User: What chemical problem does a minibinder face at this site on a GNAT-family acetyltransferase from Leptospira?

The target is: MGPGKKNDLPQGWRIVQPEDLQTLIQMEKTVFGKSSWSNYSIQSHIESHPAWIKEEVGYVFYMDLNDFSELLRIGILPGKRKKGEAKNILHTLCDLFPKVILEVSNSNYSAISLYSKLGFLESGRRKSYYGPGEDAILMEKVR

The 70-residue starting binder is: MSYKEILMKLVEIISKLYEAGKEDEVREAIKLYKKEYGREDFFSGLKIELRRHGGKVVKPLEEIINELEN

In silico complex, binder last:
């Protein structure tokens, strides 16, 4: 179900609008620095796929693939972490779809730990996708 | 640049070329990147990153990628 789906988002979270582009670009740069998506990629995503934003807190990029969703990106601004925002918004995503998939670098232990606690299980790997010896771990949660 | 980032860059390049009506240049860009950076999963990885990128270009570019894969 796309960005117009009528489910309760956690307080302050809303569906991204075209006018949010510059805010998302800045948030992405703040969260990911040198690993930020390009402006073109962010624009393409919000034009093609659903996205959520909580101003001054964070954002989520995902795909609606009908029977399942793929989480593509989640960013929580520094200083807003450790308040359950990522957990709450990911829980909401997992409630909307019978299956959610994602990929994460095998070196990103904190993200893997978060996804595991949310009930994601490893489902595969892409060898060295993020660089030599740095595999993409495919994870999924089935409801 | 990671392999993922190389593929994401190629997706951006061929999307812009396709939107400009430059299909021959799309094919040449894919061939060049395959030669310079390709591995066994080049075509499957490129299609994955293309679908993540999104847009009207996904379907026609997938067809071009499939054509070149054969």
């Amino acid at each position: 179900m796309g960005p117009g789906k009528k489910n309760d988002l956690p307080q302050g979270w809303r569906i991204v609008q075209p006018e949010d582009l510059q805010t998302l670009i800045q948030m992405e740069k703040t969260v990911f620095g040198k690993s930020s998506w390009s402006n073109y990629s962010i624009q393409s995503h919000i034009e093609s796929h659903p996205a959520w934003i909580k101003e001054e807190v964070g954002y989520v990029f995902y795909m609606d693939l009908n029977d399942f969703s793929e989480l593509l990106r989640i960013g929580i601004l520094p200083g807003k972490r450790k308040k359950g925002e990522a957990k709450n918004i990911l829980h909401t995503l997992c409630d909307l779809f019978p299956k959610v998939i994602l990929e994460v670098s095998n070196s990103n232990y904190s993200a893997i730990s978060l996804y595991s606690k949310l009930g994601f299980l490893e489902s595969g790997r892409r060898k060295s996708y993020y660089g030599p010896g740095e595999d993409a771990i495919l994870m999924e949660k089935v409801r | 640049m990671s392999y993922k980032e190389i593929l994401m860059k190629l997706v951006e390049i061929i999307s812009k070329l396709y939107e400009a009506g430059k299909e021959d240049e799309v094919r040449e860009a894919i061939k060049l990147y395959k030669k310079e950076y390709g591995r066994e999963d080049f075509f499957s990885g490129l299609k994955i990153e293309l679908r993540r990128h999104g847009g009207k270009v996904v379907k026609p570019l997938e067809e071009i990628i499939n054509e070149l894969e054969n």

Reply: The site mixes aromatic rings, small polar groups and opposite charges, so a binder must cover greasy surface without stranding polar atoms. The target presents W37, Y40, Y129 and Y130, several serines, and a patch of strands where acidic E70 and E103 lie near M63, L72 and basic R126. All structures and outcomes here are predictions, with no measurements behind them.

User: Does mutating the binder with R51E and R52A compromise recognition of the target?

Reply: Yes, predicted recognition is severely compromised, and no reliable pose emerges. In the binder's third helix, R51 only grazes the target, whereas R52 lies against target M63 and L72 and forms salt bridges with E70 and E103. Alanine can do neither job, making it the likelier culprit, though this trial cannot separate the mutations.

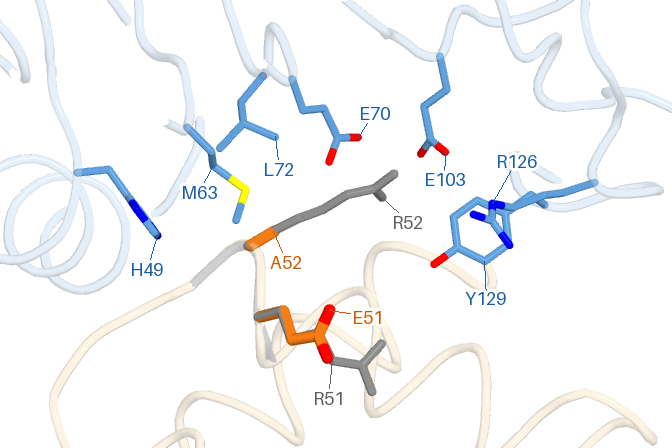
R52A and R51E laid onto the earlier pose near target E70 and E103, with old side chains gray, new ones orange and target residues blue. Throughout, dashed lines are the polar contacts of just the one model drawn; the description keeps to bonds found in a majority of the models.

User: Can I order I48R without worrying about losing binding?

Reply: Yes, predicted binding improves, and this becomes the running best. In helix 3, isoleucine hardly reaches target R126, while arginine rests against it. Guanidinium groups can stack despite their like charges, which may explain the gain. It comes even though binder K4 loses its salt bridge to target E103.

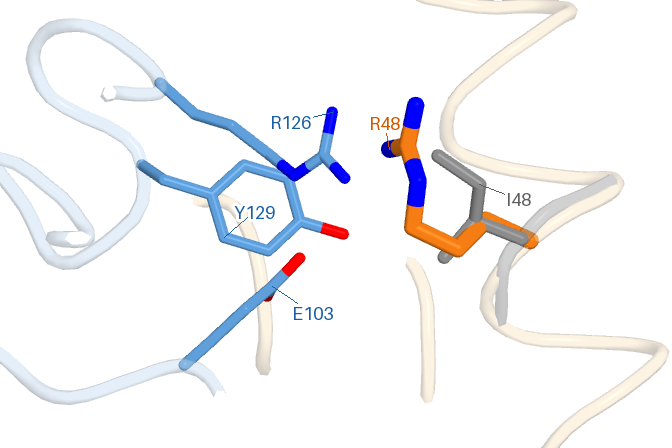
I48R beside target E103, R126 and Y129.

User: How would you classify R52K with H53F for affinity: enhancing, neutral or detrimental?

Reply: Enhancing, by prediction, and both join the running best. Lysine keeps arginine's packing and salt bridges, but drops the backbone hydrogen bond to target H49 and the proximity to R126. Next door, phenylalanine trades histidine's contacts with target Y40 and the S44 side chain for packing on W37 and S41. Binder K4 also regains its salt bridge. A hydrophobic ring plausibly suits the tryptophan, but neither mutation is isolated.

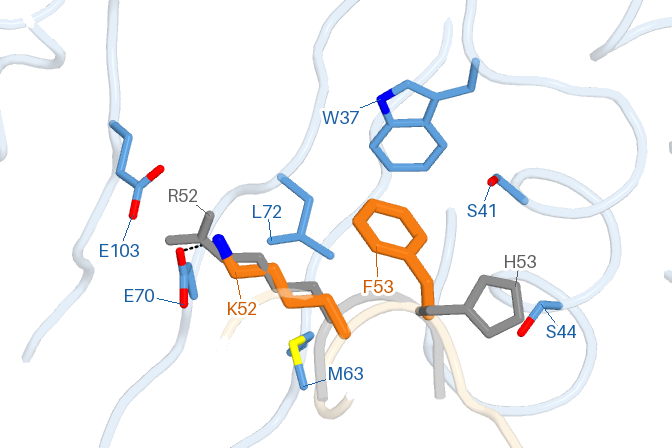
R52K and H53F with target W37, S41, E70 and E103.

User: Do G45Y, R51W and F53N together compromise recognition?

Reply: Yes, the predicted loss is large. Binder Y45 gains contact with target R126 and Y129, and W51 stays as peripheral as arginine was. Small, polar N53 gives up the ring's packing on target W37 and S41, which may outweigh anything the tyrosine adds.

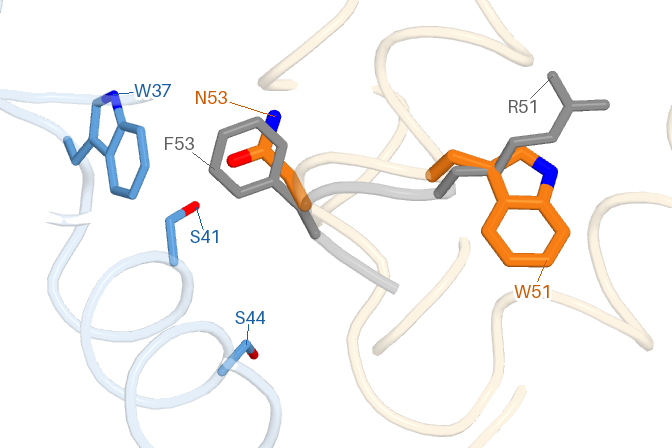
F53N and R51W, with target W37, S41 and S44.

User: Is L32K safe to order?

Reply: Yes, binding should hold steady in the prediction. This position in helix 2 has no lasting target contact as either leucine or lysine. The running best keeps leucine.

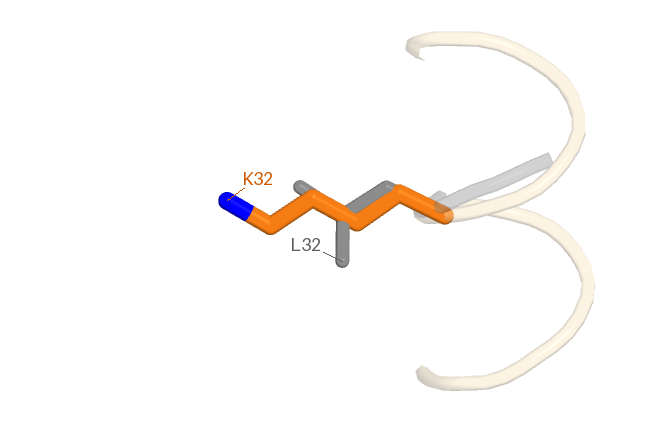
L32K, with no target residue near enough to draw.

User: Where do E12L, F53Y and G55S together fall on affinity?

Reply: They are predicted to be strongly detrimental. In helix 1, leucine abandons E12's hydrogen bond to target S38 and its packing on Y40. Binder Y53 leaves target W37 to hydrogen-bond with Y40, and S55, in a loop, makes a backbone hydrogen bond to target H49. The whole pose shifts and binder M8 also loses W37, so the new polar contacts apparently fail to compensate.

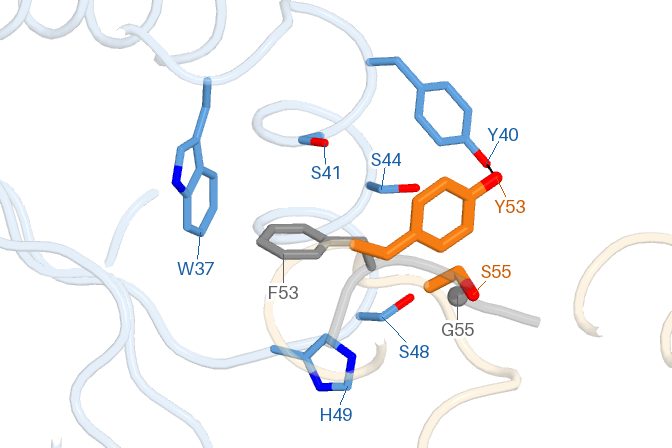
F53Y and G55S near target W37, Y40 and H49.

User: Does recognition suffer with Y3M and M8L?

Reply: Yes, it is predicted to weaken. Binder M3 preserves tyrosine's packing and backbone hydrogen bond with target Y129. L8, however, loses methionine's contact with target W37, perhaps because the branched side chain has less reach. That is the more visible defect, though both mutations could contribute.

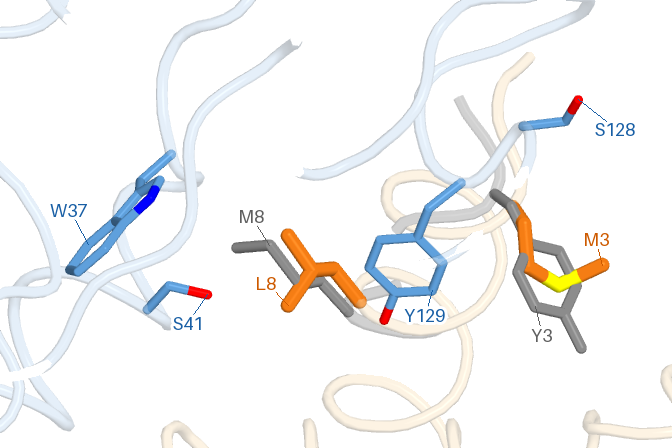
Y3M and M8L near target W37 and Y129.

User: Could I order K4R, R39K and K52F together and keep binding?

Reply: No, predicted binding drops sharply. Binder R4 still meets target Y129 and Y130 but lacks the salt bridge to E103. In the binder loop, K39 holds the backbone of target S128 but releases K127. F52 covers target M63 and L72 yet cannot pair with E70 or E103, and leaving those acids beside an uncharged ring is probably costly.

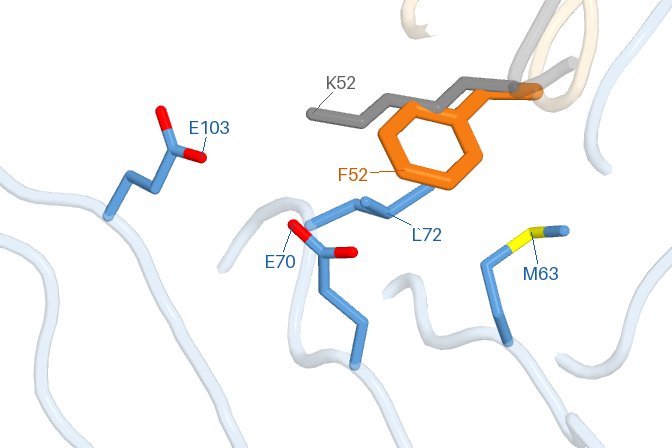
K52F against target M63, E70, L72 and E103.

User: How would you classify M8F alone?

Reply: Strongly detrimental to predicted affinity. The new ring contacts target W37, as methionine does, and adds S41. But binder F53 moves off W37 toward target Y40 and S44. The rings seem to compete for space that flexible methionine can share.

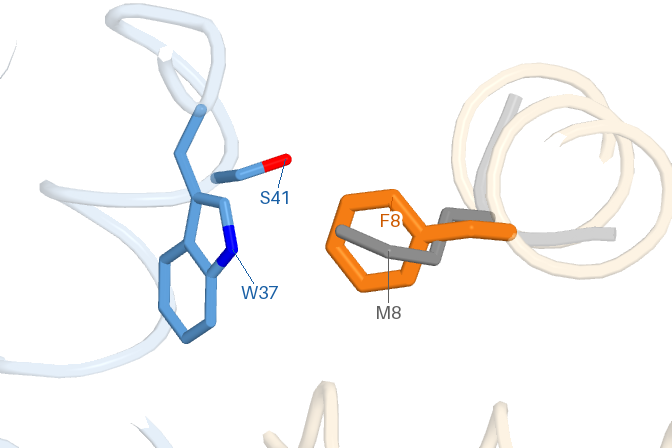
M8F beside target W37 and S41.

User: Does K16W compromise recognition?

Reply: Yes, modelled recognition declines. Lysine in helix 1 lies along target Y40, whereas tryptophan only skims it, and binder F53 again leaves target W37 for Y40. The bulky ring may disturb the neighboring fit without adding useful contact.

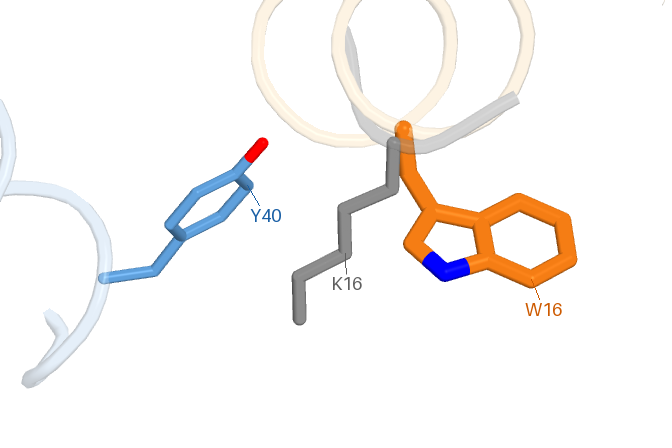
K16W next to target Y40.

User: Can I order E5T, E12A and E19I together without losing binding?

Reply: No, predicted binding falls steeply, and there is no trustworthy pose to inspect. Of these helix 1 glutamates, E12 engages target S38 and Y40, while E5 and E19 merely brush S35 and Y40. Losing E12's contacts could matter, but so could removing this much negative charge.

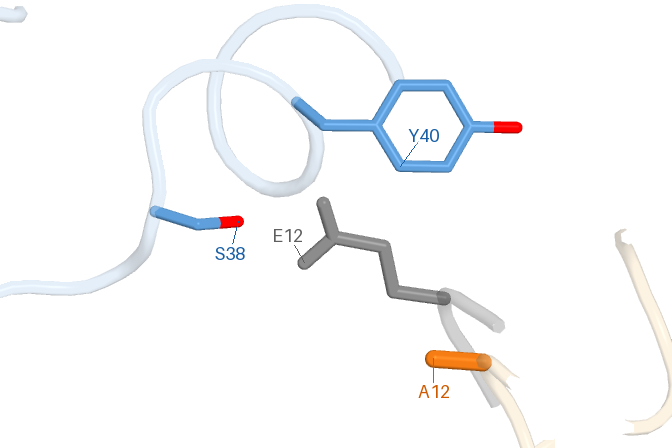
E12A with target S38 and Y40.

User: What class does K52R with N66D fall into?

Reply: Neutral for predicted affinity, so neither is carried forward here. Arginine keeps lysine's packing and salt bridges and restores the backbone hydrogen bond to target H49. Position 66, in helix 4, has no stable target contact either way. Both long, positive side chains appear to suit position 52.

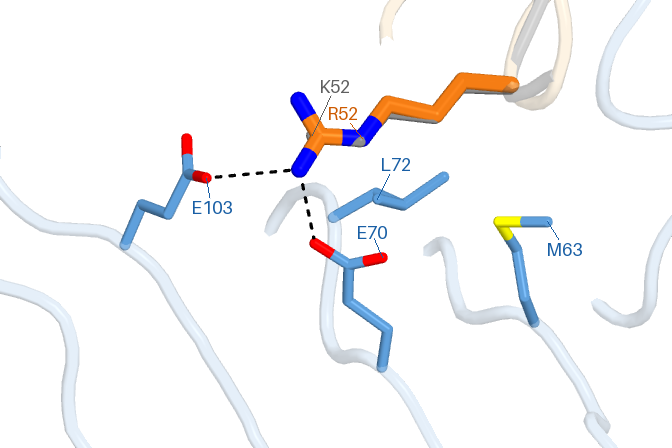
K52R among target M63, E70, L72 and E103.

User: Do S2A and L7F impair recognition?

Reply: No, predicted recognition is essentially unaffected, and the running best stands. Near the binder's N-terminus, alanine touches target Y130 as serine does, and phenylalanine takes over leucine's contact with Y129. The serine hydroxyl seems dispensable.

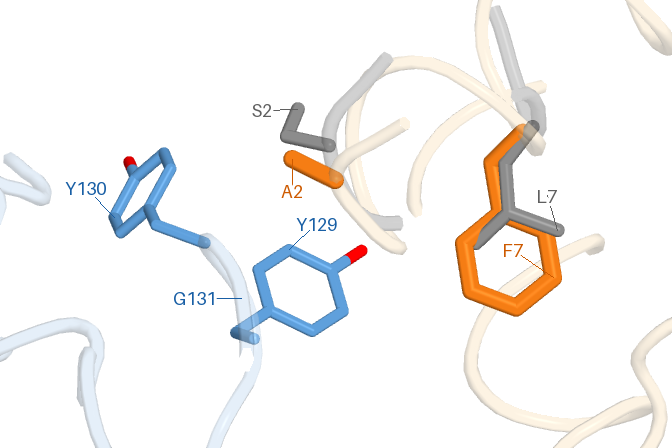
S2A and L7F near target Y129, Y130 and G131.

User: Could I order L7F by itself?

Reply: Yes, computed binding stays about level, so leucine remains. The ring still meets target Y129. Binder K4 loses its salt bridge to target E103, and binder R39 its hydrogen bond to target S128, without evident net cost.

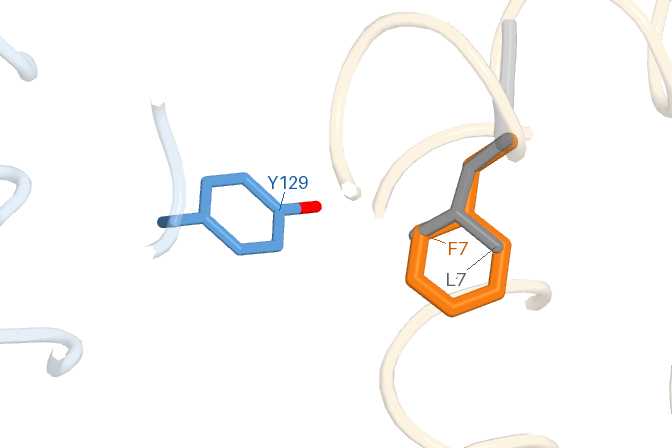
L7F against target Y129.

User: Is E12R with R51Y enhancing, neutral or detrimental?

Reply: Strongly detrimental in the prediction. Binder R12 retains the hydrogen bond to target S38 and the packing on Y40, while Y51 remains at the fringe of target H49 and M63. The contacts do not explain the loss.

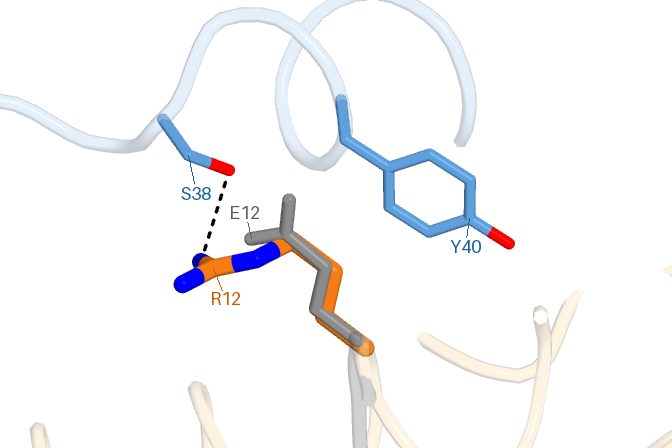
E12R beside target S38 and Y40.

User: Does E5Y compromise recognition?

Reply: Yes, severely, according to the prediction. Glutamate only brushes target S35, and tyrosine finds no lasting partner. Binder F53 also slips from target W37 to Y40. That may contribute, but the contacts leave unclear why such a peripheral mutation costs so much.

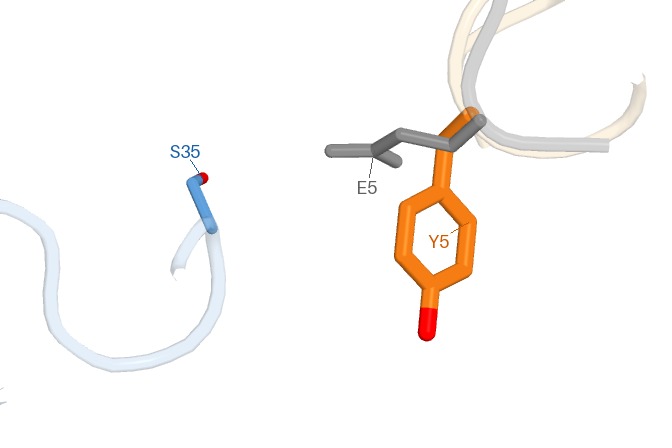
E5Y near target S35.

User: Can I order S15V, G45D and K52R together without sacrificing binding?

Reply: Yes, binding is predicted to improve, and all three enter the running best. In helix 1, valine offers target Y40 a more hydrophobic partner than serine. In helix 3, aspartate rests on target Y129, which glycine scarcely reaches. R52 again makes its backbone hydrogen bond to target H49, and binder F53 gains one to target Y40.

Meanwhile, binder Y3 and E12 lose their hydrogen bonds to target Y129 and S38, and binder K16 leaves Y40. Since K52R looks neutral alongside N66D, the gain may come from V15 or D45, but neither is tested alone.

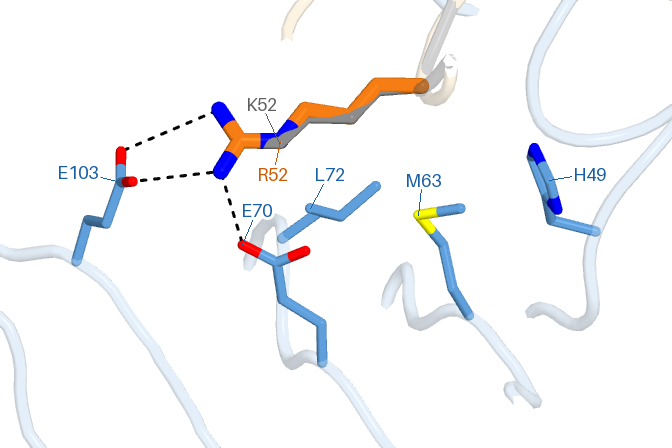
K52R with target H49, M63, E70, L72 and E103.

User: How do you classify E12Y with R52M?

Reply: Strongly detrimental to modelled affinity. Binder Y12 keeps contact with target Y40, although binder V15 loses it. M52 retains only target L72, giving up M63, H49 and the salt bridges to E70 and E103. This again suggests that position 52 needs charge as well as length, though E12Y may share the blame.

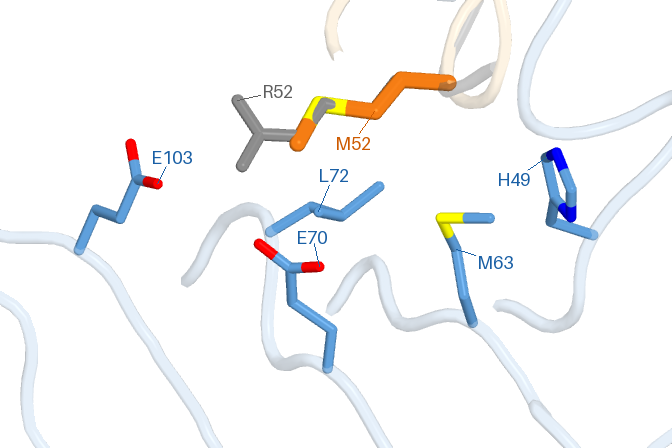
R52M near target M63, E70, L72 and E103.

User: Do M8W and F53Y compromise recognition?

Reply: Yes, predicted recognition falls a long way. Binder W8 only grazes target S41, and Y53 settles against target Y40 and S44, so neither packs on W37. Binder E12 gains hydrogen bonds to target S38 and S41, but these apparently cannot make up for the lost packing.

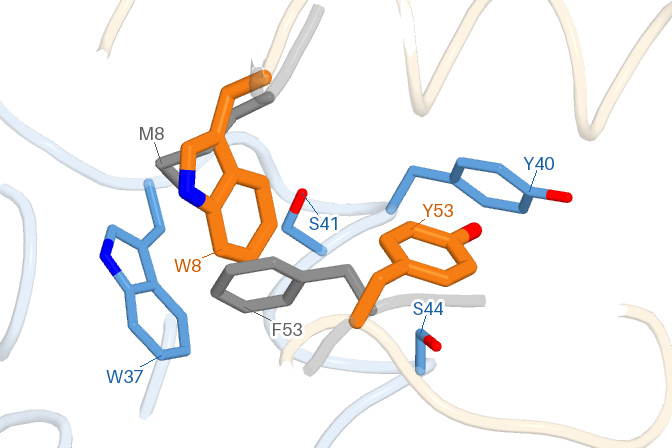
F53Y and M8W with target W37, Y40, S41 and S44.

User: Which design is best overall?

Reply: The one carrying S15V, G45D, I48R and H53F, with position 52 back at its original arginine. It is predicted to bind far better than the start, with a confidently modelled interface.

Its sequence is: MSYKEILMKLVEIIVKLYEAGKEDEVREAIKLYKKEYGREDFFSDLKRELRRFGGKVVKPLEEIINELEN

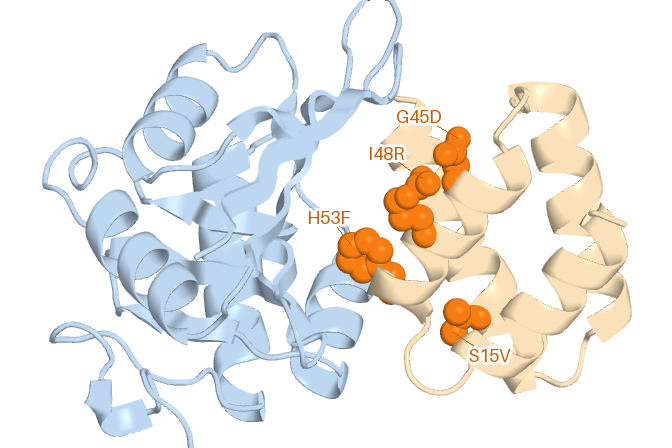
The whole final complex, with the target pale blue, the binder pale orange and side chains that differ from the start as orange spheres.

User: So what does this target want from a binder?

Reply: The predictions favor a long, positive side chain at binder position 52, arginine or lysine, crossing target M63 and L72 to pair with E70 and E103. They also favor binder M8 and F53 sharing target W37, and binder R48 against target R126. At target Y129 and Y130, the binder's N-terminal residues provide packing and K4 a backbone hydrogen bond, with some freedom at positions 2 and 7. Binder R39 holds the adjacent target backbone. Binder V15 on target Y40 and D45 on target Y129 are supported only as part of a combination.

The predictions argue against aromatic rings at binder positions 5, 8 and 16, and against mutations that pull F53 off target W37. Every variant with an uncharged position 52 or a replacement for E12 also fares far worse, though always alongside other mutations. New hydrogen bonds or salt bridges alone are a poor guide, since several appear in designs predicted to bind much less well.